# Minibinder design against the carrier domain of enterobactin synthase component B

The target is the carrier domain of enterobactin synthase component B from Shigella flexneri.

Target sequence: APIPASKAALREVILPLLDESDEPFDDDNLIDYGLDSVRMMALAARWRKVHGDIDFVMLAKNPTIDAWWKLLSREV

Starting minibinder: MRVDSKEEAEKILKEFFKDNFGIDDFDKLRSLGFIDIEKVGEDDEGFTYWRFPNSAPLTSSSDSSVEFEHNGYIIVFFKKDGKLQFKIKKQ

Predicted starting complex, target first:
């Protein structure tokens, strides 16, 4: 699917992109867990196809599962 | 043939961020470290290679890359030596 259908599905997309053995809490900073800007660019480009107002800056401002799910769960 | 000048590469990059991410504010690009690029090489496939000297180091240990097609160019962002770089060629 082009965007995750649930917060759990979002977590499943994000976890393989991280560089830590411990899983983040939903409010943990994903950059601290190894997510980098290249991967954020790829996610922003993918998700922008559905939510046209999403950009890289928006994702980088609050790089957490909670914040990203709030953006992705909005009605289109 | 090659995207060889800083001015040409920066123009393409600015248009890329505007068209693909909705970022057309130069101050936002600067704050993210996506300006003031430096050429660092080229290859036999037609790519020129550019670094972002003002970008923050990336903390991830794993390699990553992402490729985009944009206005007849191929642009690949990747991590090298802990920092963001890109390579670009005309298709």
């Amino acid at each position: 699917a082009p965007i995750p259908a649930s917060k759990a599905a979002l977590r499943e997309v994000i976890l393989p992109l991280l560089d830590e053995s411990d899983e983040p809490f939903d409010d943990d900073n994903l950059i601290d867990y190894g997510l980098d800007s290249v991967r954020m660019m790829a996610l922003a480009a993918r998700w922008r196809k559905v939510h046209g107002d999403i950009d890289f800056v928006m994702l980088a401002k609050n790089p957490t599962i909670d914040a990203w799910w709030k953006l992705l769960s909005r009605e289109v | 043939m090659r995207v060889d000048s800083k001015e040409e590469a920066e123009k393409i990059l600015k248009e890329f961020f505007k068209d693909n991410f909705g970022i057309d504010d130069f101050d936002k690009l600067r704050s993210l470290g996506f300006i003031d690029i430096e050429k660092v090489g080229e290859d036999d496939e037609g790519f020129t290679y550019w670094r972002f000297p003002n970008s923050a180091p990336l903390t991830s240990s794993s390699d990553s890359s992402v490729e985009f097609e944009h206005n007849g160019y191929i642009i690949v962002f990747f991590k090298k030596d802990g920092k963001l770089q890109f390579k670009i060629k005309k298709q």

Every structure and binding outcome here comes from computation, and none from experiment.

## p.Asp63Ser

This edit removes a negative charge from a binder loop. The starting design has no reliable placement on the target, so Asp63 has no assignable partners. By the model's reckoning, the variant binds about as well as the start, which remains the working design. The placement is still uncertain with serine.

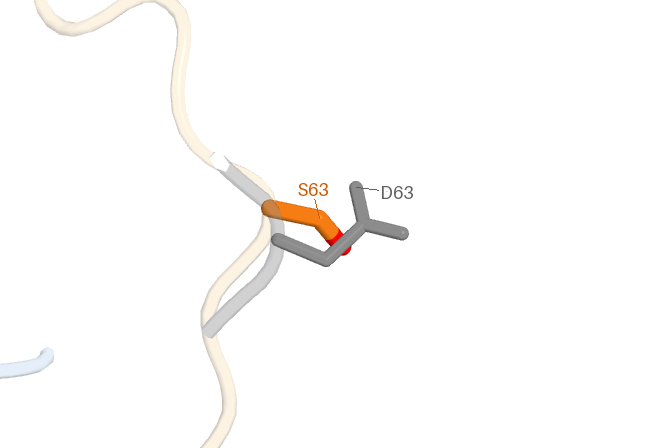
Close-up of p.Asp63Ser, with the old side chain gray and the new one orange; target residues, blue in these views, are too distant to appear here. The close-ups each come from a single predicted structure, whose polar contacts are dashed; the discussion ignores those that don't recur across predictions.

## p.Gly22Ser + p.Ile23Ala + p.Phe34Tyr

Three binder loop residues, none with dependable contacts, change together: a glycine gains a side chain, an isoleucine shrinks and a phenylalanine gains a hydroxyl. The binder bearing these edits is predicted to underperform the working design. It also lacks a trustworthy pose, so neither the responsible edit nor the reason can be identified.

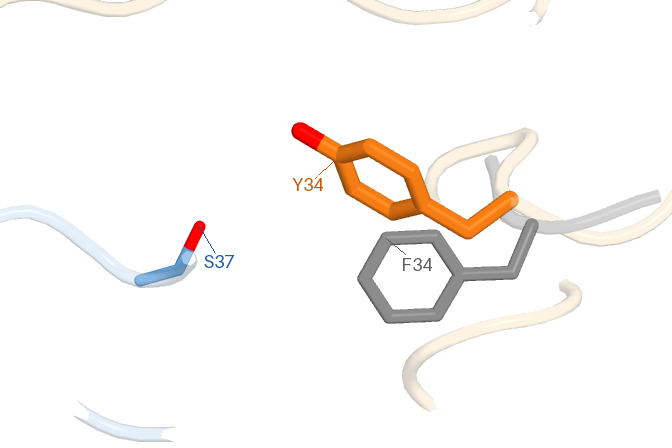
The p.Phe34Tyr edit beside target Ser37, with the old binder laid onto the new pose.

## p.Leu32Ile

Leu32, in the binder's second helix and without established partners, becomes its beta-branched isomer. Set against the working design, this variant is expected to bind about the same, and leucine stays. Reshaping the side chain at constant size leaves the docking unresolved.

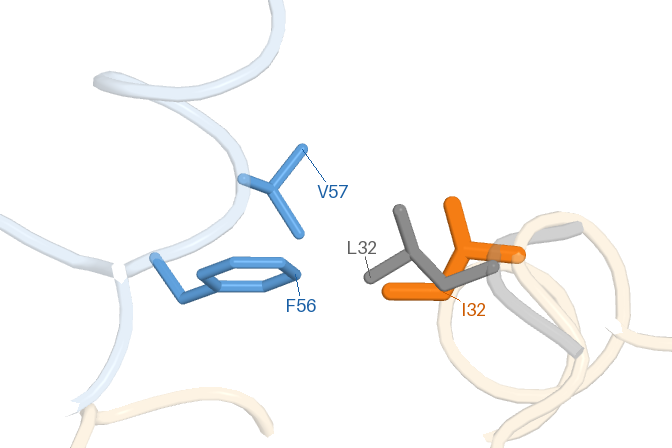
The p.Leu32Ile edit with target Phe56 and Val57.

## p.Ser61Asp

A negative charge replaces binder loop residue Ser61, whose contacts are unknown. The model rates the variant about as good a binder as the working design, and the edit is not kept. No credible pose emerges, so the result says little about the charge this position would prefer in a formed interface.

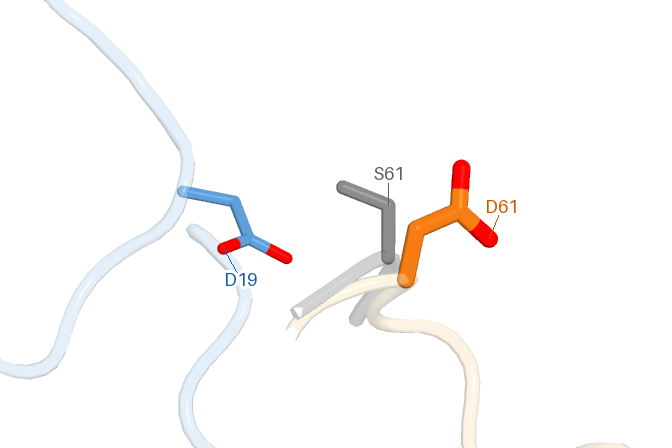
The p.Ser61Asp edit with target Asp19.

## p.Ser60His

The neighboring binder residue, Ser60, likewise has no assignable contacts and is exchanged for a bulkier histidine. In the prediction, the binder bearing p.Ser60His performs like the working design. Its position on the target remains in doubt, and serine is retained.

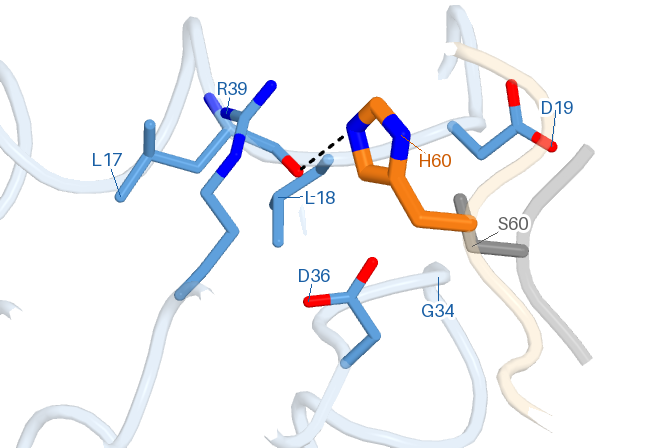
The p.Ser60His edit with target Leu17, Leu18, Asp19, Gly34, Asp36 and Arg39.

## p.Phe21Glu

Phe21, in the binder's first helix, has no reliably modelled partners. The edit swaps its aromatic ring for a carboxylate. Compared with the working design, the variant is predicted to bind more weakly and is dropped. A charge may be unwelcome at this hydrophobic position, but there is no dependable pose to support that inference.

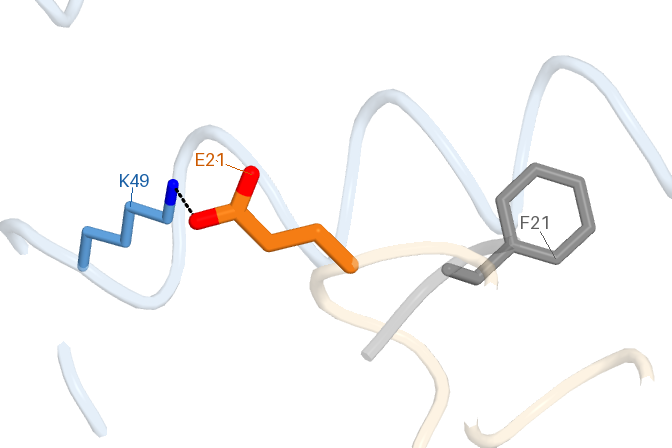
The p.Phe21Glu edit beside target Lys49, with the old binder laid onto the new pose.

## p.Phe21Met

The same Phe21 now becomes methionine, which is hydrophobic but unbranched and flexible. By the model's reckoning, this variant is a far stronger binder, and it becomes the working design.

The binder now docks in a definite way. Met21 rests against target Met41, Ala45 and Phe56, all in helices, and its backbone hydrogen-bonds to the backbone of Phe56. Methionine probably adapts to this nonpolar patch more easily than a rigid ring, letting the two main chains approach without the cost of burying a charge such as glutamate's.

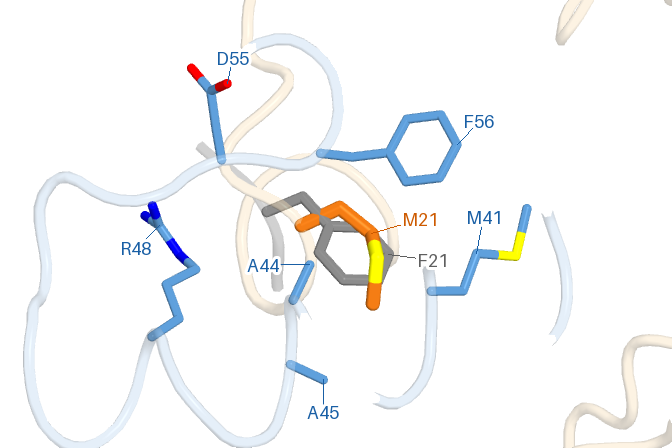
The p.Phe21Met edit with target Met41, Ala44, Ala45, Arg48, Asp55 and Phe56.

## p.Leu32Phe

In the docked binder, Leu32 of the second helix lies against target Phe56. This edit makes it larger and aromatic. The binder bearing p.Leu32Phe is predicted to outperform the working design, and the edit is carried forward with Met21.

Phe32 keeps the Phe56 contact and also reaches target Ala60. New hydrogen bonds run from the backbones of binder Asn20, Met21 and Asp63 to target Arg48, the Val57 backbone and Arg39, respectively. Some packing is lost: binder Met21 leaves target Ala45, Phe34 leaves Phe56, and Leu84 leaves Met41. The ring seems to cover more of the hydrophobic surface while settling the binder into a position better suited to hydrogen bonding.

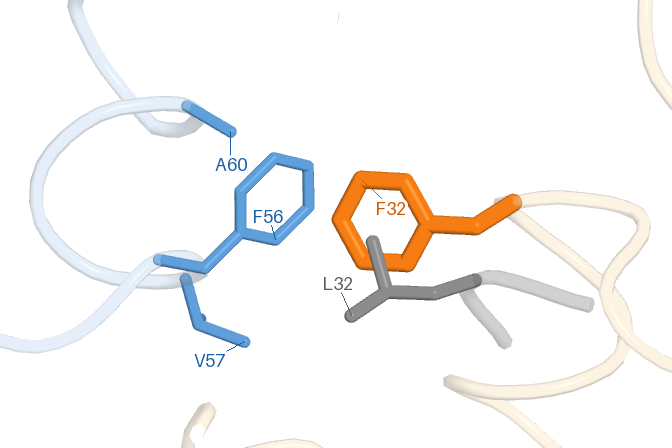
The p.Leu32Phe edit with target Phe56, Val57 and Ala60.

## p.Phe34Asn

Binder Phe34 reaches from a loop to target Met41, and here becomes a small, polar asparagine. Against the working design, the variant's computed binding is far weaker, so phenylalanine stays.

Asn34 makes no persistent contact with the target. Binder Phe32 also loses target Ala60, and the Asn20 backbone loses its bond to target Arg48. An amide is a poor partner for methionine's nonpolar side chain, and the wider losses suggest that the ring also helps hold the surrounding interface in place.

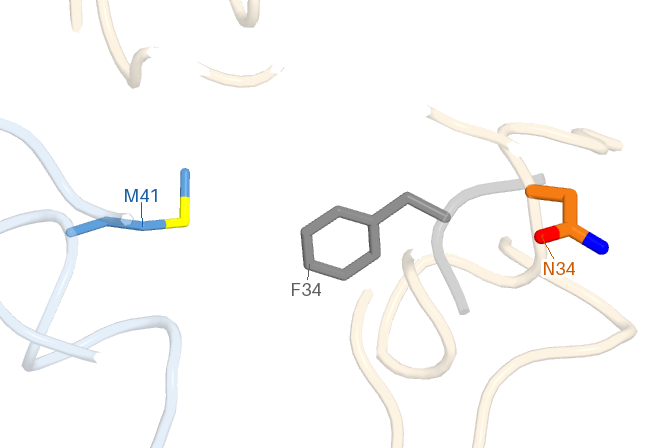
The p.Phe34Asn edit with target Met41.

## p.Phe68Tyr

Phe68, on the binder's third strand, sits against target Ala45. The edit adds a hydroxyl to the tip of its ring. The model judges this variant a far weaker binder than the working design, and it is set aside.

Tyr68 keeps the Ala45 contact and gains a hydrogen bond to the backbone of target Met41, so the contacts do not explain the drop. One possibility is that removing the hydroxyl from water and fitting it into a snug, nonpolar site costs more than the bond returns.

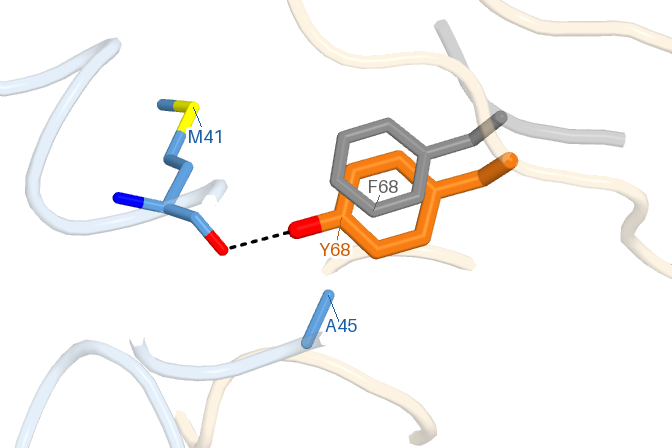
The p.Phe68Tyr edit with target Met41 and Ala45.

## p.Phe32Leu + p.Ser64Asp + p.Val66Ile

Binder Phe32, which covers target Phe56 and Ala60, reverts to leucine. On the third strand, aspartate replaces Ser64, which hydrogen-bonds to target Asp36 and touches Val38 and Arg39. Isoleucine replaces Val66, which meets target Val38 and Ala42. The binder bearing all three edits is predicted to fall far short of the working design, and none is kept.

The model can no longer place the binder reliably. Asp64 may repel target Asp36, Ile66 may crowd the target helix, and Leu32 undoes an earlier gain, but their shares of the loss cannot be separated.

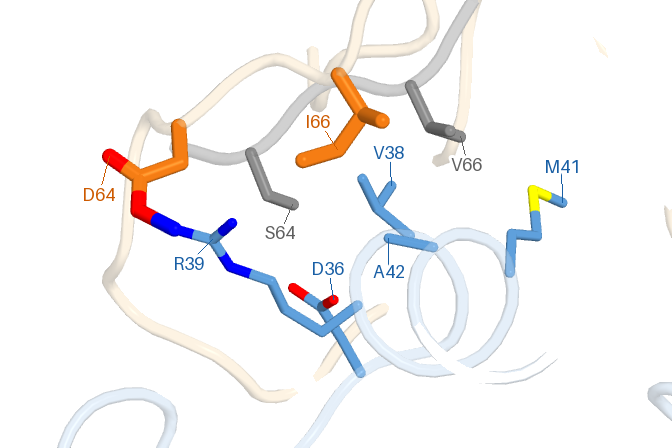
The p.Val66Ile and p.Ser64Asp edits with target Asp36, Val38, Arg39, Met41 and Ala42.

## p.Phe77Leu

Phe77, on the binder's fourth strand, is another ring in contact with target Met41. Leucine keeps the position hydrophobic but reduces its size. Compared with the working design, the variant is expected to bind more weakly, and Phe77 stays.

Leu77 still meets Met41, and binder Phe32 gains contact with target Val57. However, the backbone hydrogen bonds from binder Asn20, Met21 and Asp63 that arrived with Phe32 all disappear. The smaller side chain may let the binder shift, preserving packing at the expense of hydrogen bonds, which demand more exact geometry.

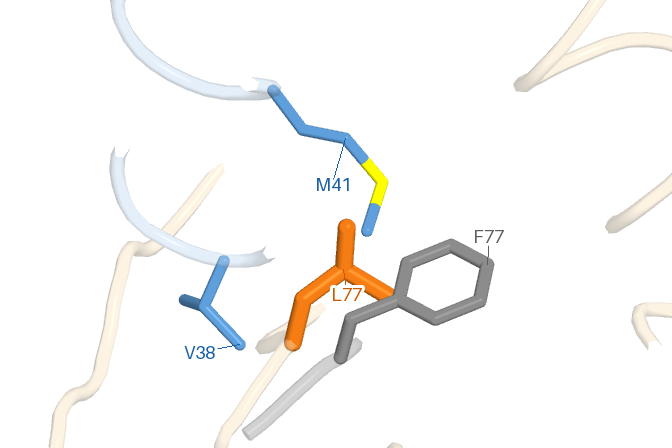
The p.Phe77Leu edit with target Val38 and Met41.

## p.Phe32Leu + p.Ser64Gly + p.Leu84Ile

Binder Phe32, the partner of target Phe56 and Ala60, again becomes leucine. Ser64 gives up the side chain it sets among target Asp36, Val38 and Arg39. Leu84, on the fifth strand and only grazing target Ser37 and Val38, becomes isoleucine. By the model's reckoning, this variant binds far more weakly than the working design, which stands.

Ile84 gains packing against target Val38 and Met41, and binder Phe17 also reaches Met41. But Leu32 misses Ala60, and Gly64 loses the Asp36 hydrogen bond and only skims Val38 and Arg39. Backbone bonds from binder Met21 to target Val57 and from Asp63 to Arg39 also go. The added packing apparently cannot offset these losses, though no single edit can be blamed.

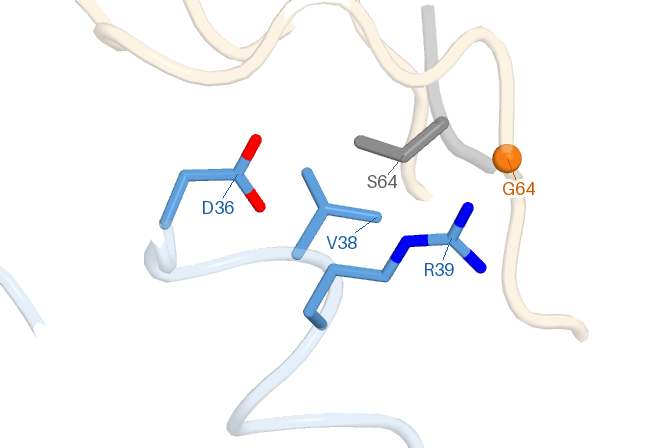
The p.Ser64Gly edit with target Asp36, Val38 and Arg39.

## p.Leu58Ile + p.Ser61Lys + p.Lys79Thr

Two of these edits fall in a binder loop, where Leu58 brushes target Asp36 and Ser37, and Ser61 hydrogen-bonds to target Asp19 through both backbone and side chain. Lys79, on the fourth strand, makes only marginal contact with target Asp36 and Val38. The binder bearing these edits is predicted to outperform the working design, and all three are carried forward.

Ile58 now rests against target Asp36, and Thr79 against Val38. Lys61 keeps the backbone bond to target Asp19 and lies alongside that residue. Binder Phe17 gains target Met41, and the backbone bond to target Arg39 passes from binder Asp63 to Ser62. Lysine plausibly complements the acidic target loop, while the beta-branched residues may fit their sites more closely. The gain belongs to the set, since none of the three is tested alone.

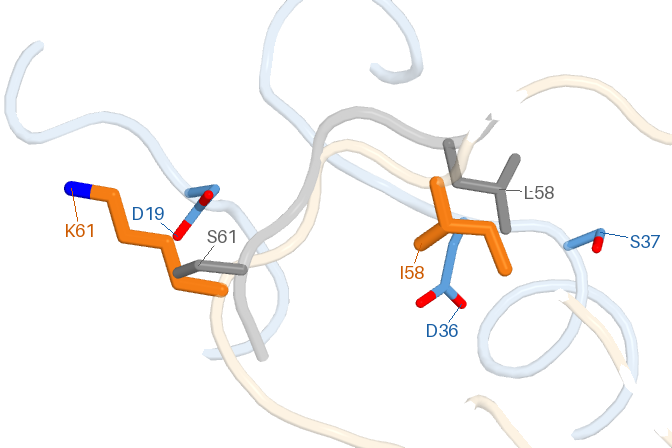
The p.Ser61Lys and p.Leu58Ile edits with target Asp19, Asp36 and Ser37.

## p.Met21Val

Binder Met21 contacts target Met41 and Phe56 and forms main-chain hydrogen bonds with Phe56 and Val57. Valine is also hydrophobic, but shorter and beta-branched. Set against the working design, the variant has far weaker predicted binding, so methionine stays.

Val21 keeps both packing partners and the Phe56 bond but loses the bond to Val57, although binder Phe32 now touches that residue. Hydrogen bonds from binder Asn20 to target Arg48 and from Ser62 to Arg39 vanish too. Taken with the phenylalanine and glutamate results, this suggests that position 21 needs methionine's reach and flexibility as well as its hydrophobicity. Valine's lower helix propensity may also contribute.

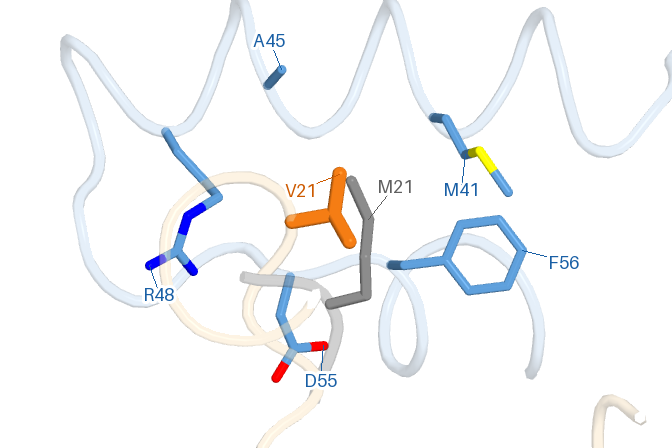
The p.Met21Val edit with target Met41, Ala45, Arg48, Asp55 and Phe56.

## p.Asn20Asp + p.Asp63Gln + p.Ser65Gly

Asn20, in the binder's first helix, bonds to target Arg48 through its backbone. Binder loop residue Asp63 only brushes target Arg39, and Ser65 on the third strand has similarly light contact with Val38. The model rates this variant a far weaker binder than the working design, and the edits are discarded.

No reliable pose remains, so contacts cannot explain the result. Glycine may loosen the strand between binder Ser64 and Val66, and the other two edits move a negative charge, but each explanation is conjecture.

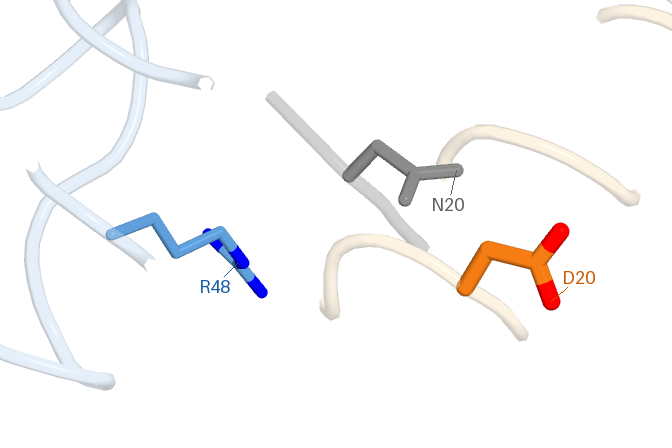
The p.Asn20Asp edit beside target Arg48, with the variant laid onto the earlier design's pose.

## p.Asp19Glu + p.Phe32Tyr + p.Phe34Ile

The binder's own Asp19, in the first helix, bonds through its backbone to target Arg48 and is lengthened to glutamate. Phe32, against target Phe56 and Ala60, gains a hydroxyl. Phe34, which in this working design touches target Met41 and Phe56, becomes isoleucine. The binder bearing these edits is predicted to underperform the working design by a wide margin, and none is adopted.

Neither Tyr32 nor Ile34 holds a lasting target contact, and Glu19 only grazes Arg48. Binder Ser60 gains contact with target Asp36, but the backbones of Asn20, Met21 and Ser62 lose their bonds to target Arg48, Phe56 and Arg39. Altering both phenylalanines probably disrupts the cluster around target Phe56, though the effect of Glu19 cannot be separated out.

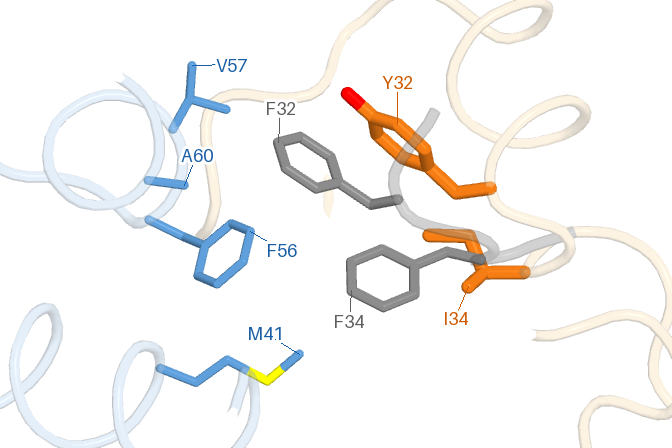
The p.Phe32Tyr and p.Phe34Ile edits with target Met41, Phe56, Val57 and Ala60.

## The resulting design and what the target favors

The best design carries p.Phe21Met + p.Leu32Phe + p.Leu58Ile + p.Ser61Lys + p.Lys79Thr. It is predicted to bind far better than the start, with a confidently modelled interface.

Final sequence: MRVDSKEEAEKILKEFFKDNMGIDDFDKLRSFGFIDIEKVGEDDEGFTYWRFPNSAPITSKSDSSVEFEHNGYIIVFFTKDGKLQFKIKKQ

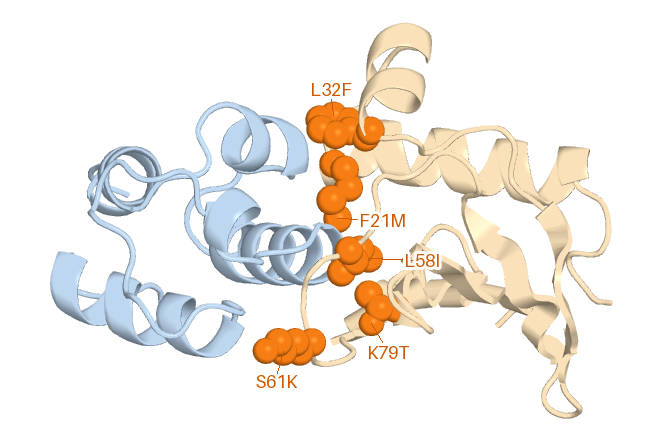
The whole final complex, with the target pale blue, the binder pale orange and the side chains that differ from the start as orange spheres.

The predictions favor a closely fitted hydrophobic cover over target Met41 and Phe56. Single edits give the clearest support to a flexible methionine at binder position 21 and phenylalanines at 32, 34, 68 and 77. Binder Phe17 and Ile23 complete this cover, while the compact Val66 and Thr79 meet target Val38.

Around that core, the favored design makes a rim of hydrogen bonds. The backbones of binder Asp19 and Asn20 engage target Arg48, and that of Met21 pairs with target Phe56 and Val57. Small hydroxyl side chains serve the charged edge, with binder Ser60 and Ser62 bonding to target Arg39 and Ser64 to Asp36. Binder Ile58 lies against target Asp36 and Lys61 against target Asp19. Support for Ile58, Lys61, Ser64, Val66 and Thr79 comes only from combined edits.

The predictions argue against glutamate, valine or phenylalanine at binder position 21, smaller replacements for the rings at 32, 34 and 77, and a hydroxyl on the ring at 68. More tentatively, they discourage aspartate at 64, glycine in the third strand and tyrosine at 32. A new contact alone is a poor guide: the predictions favor packing that also preserves the surrounding backbone hydrogen bonds.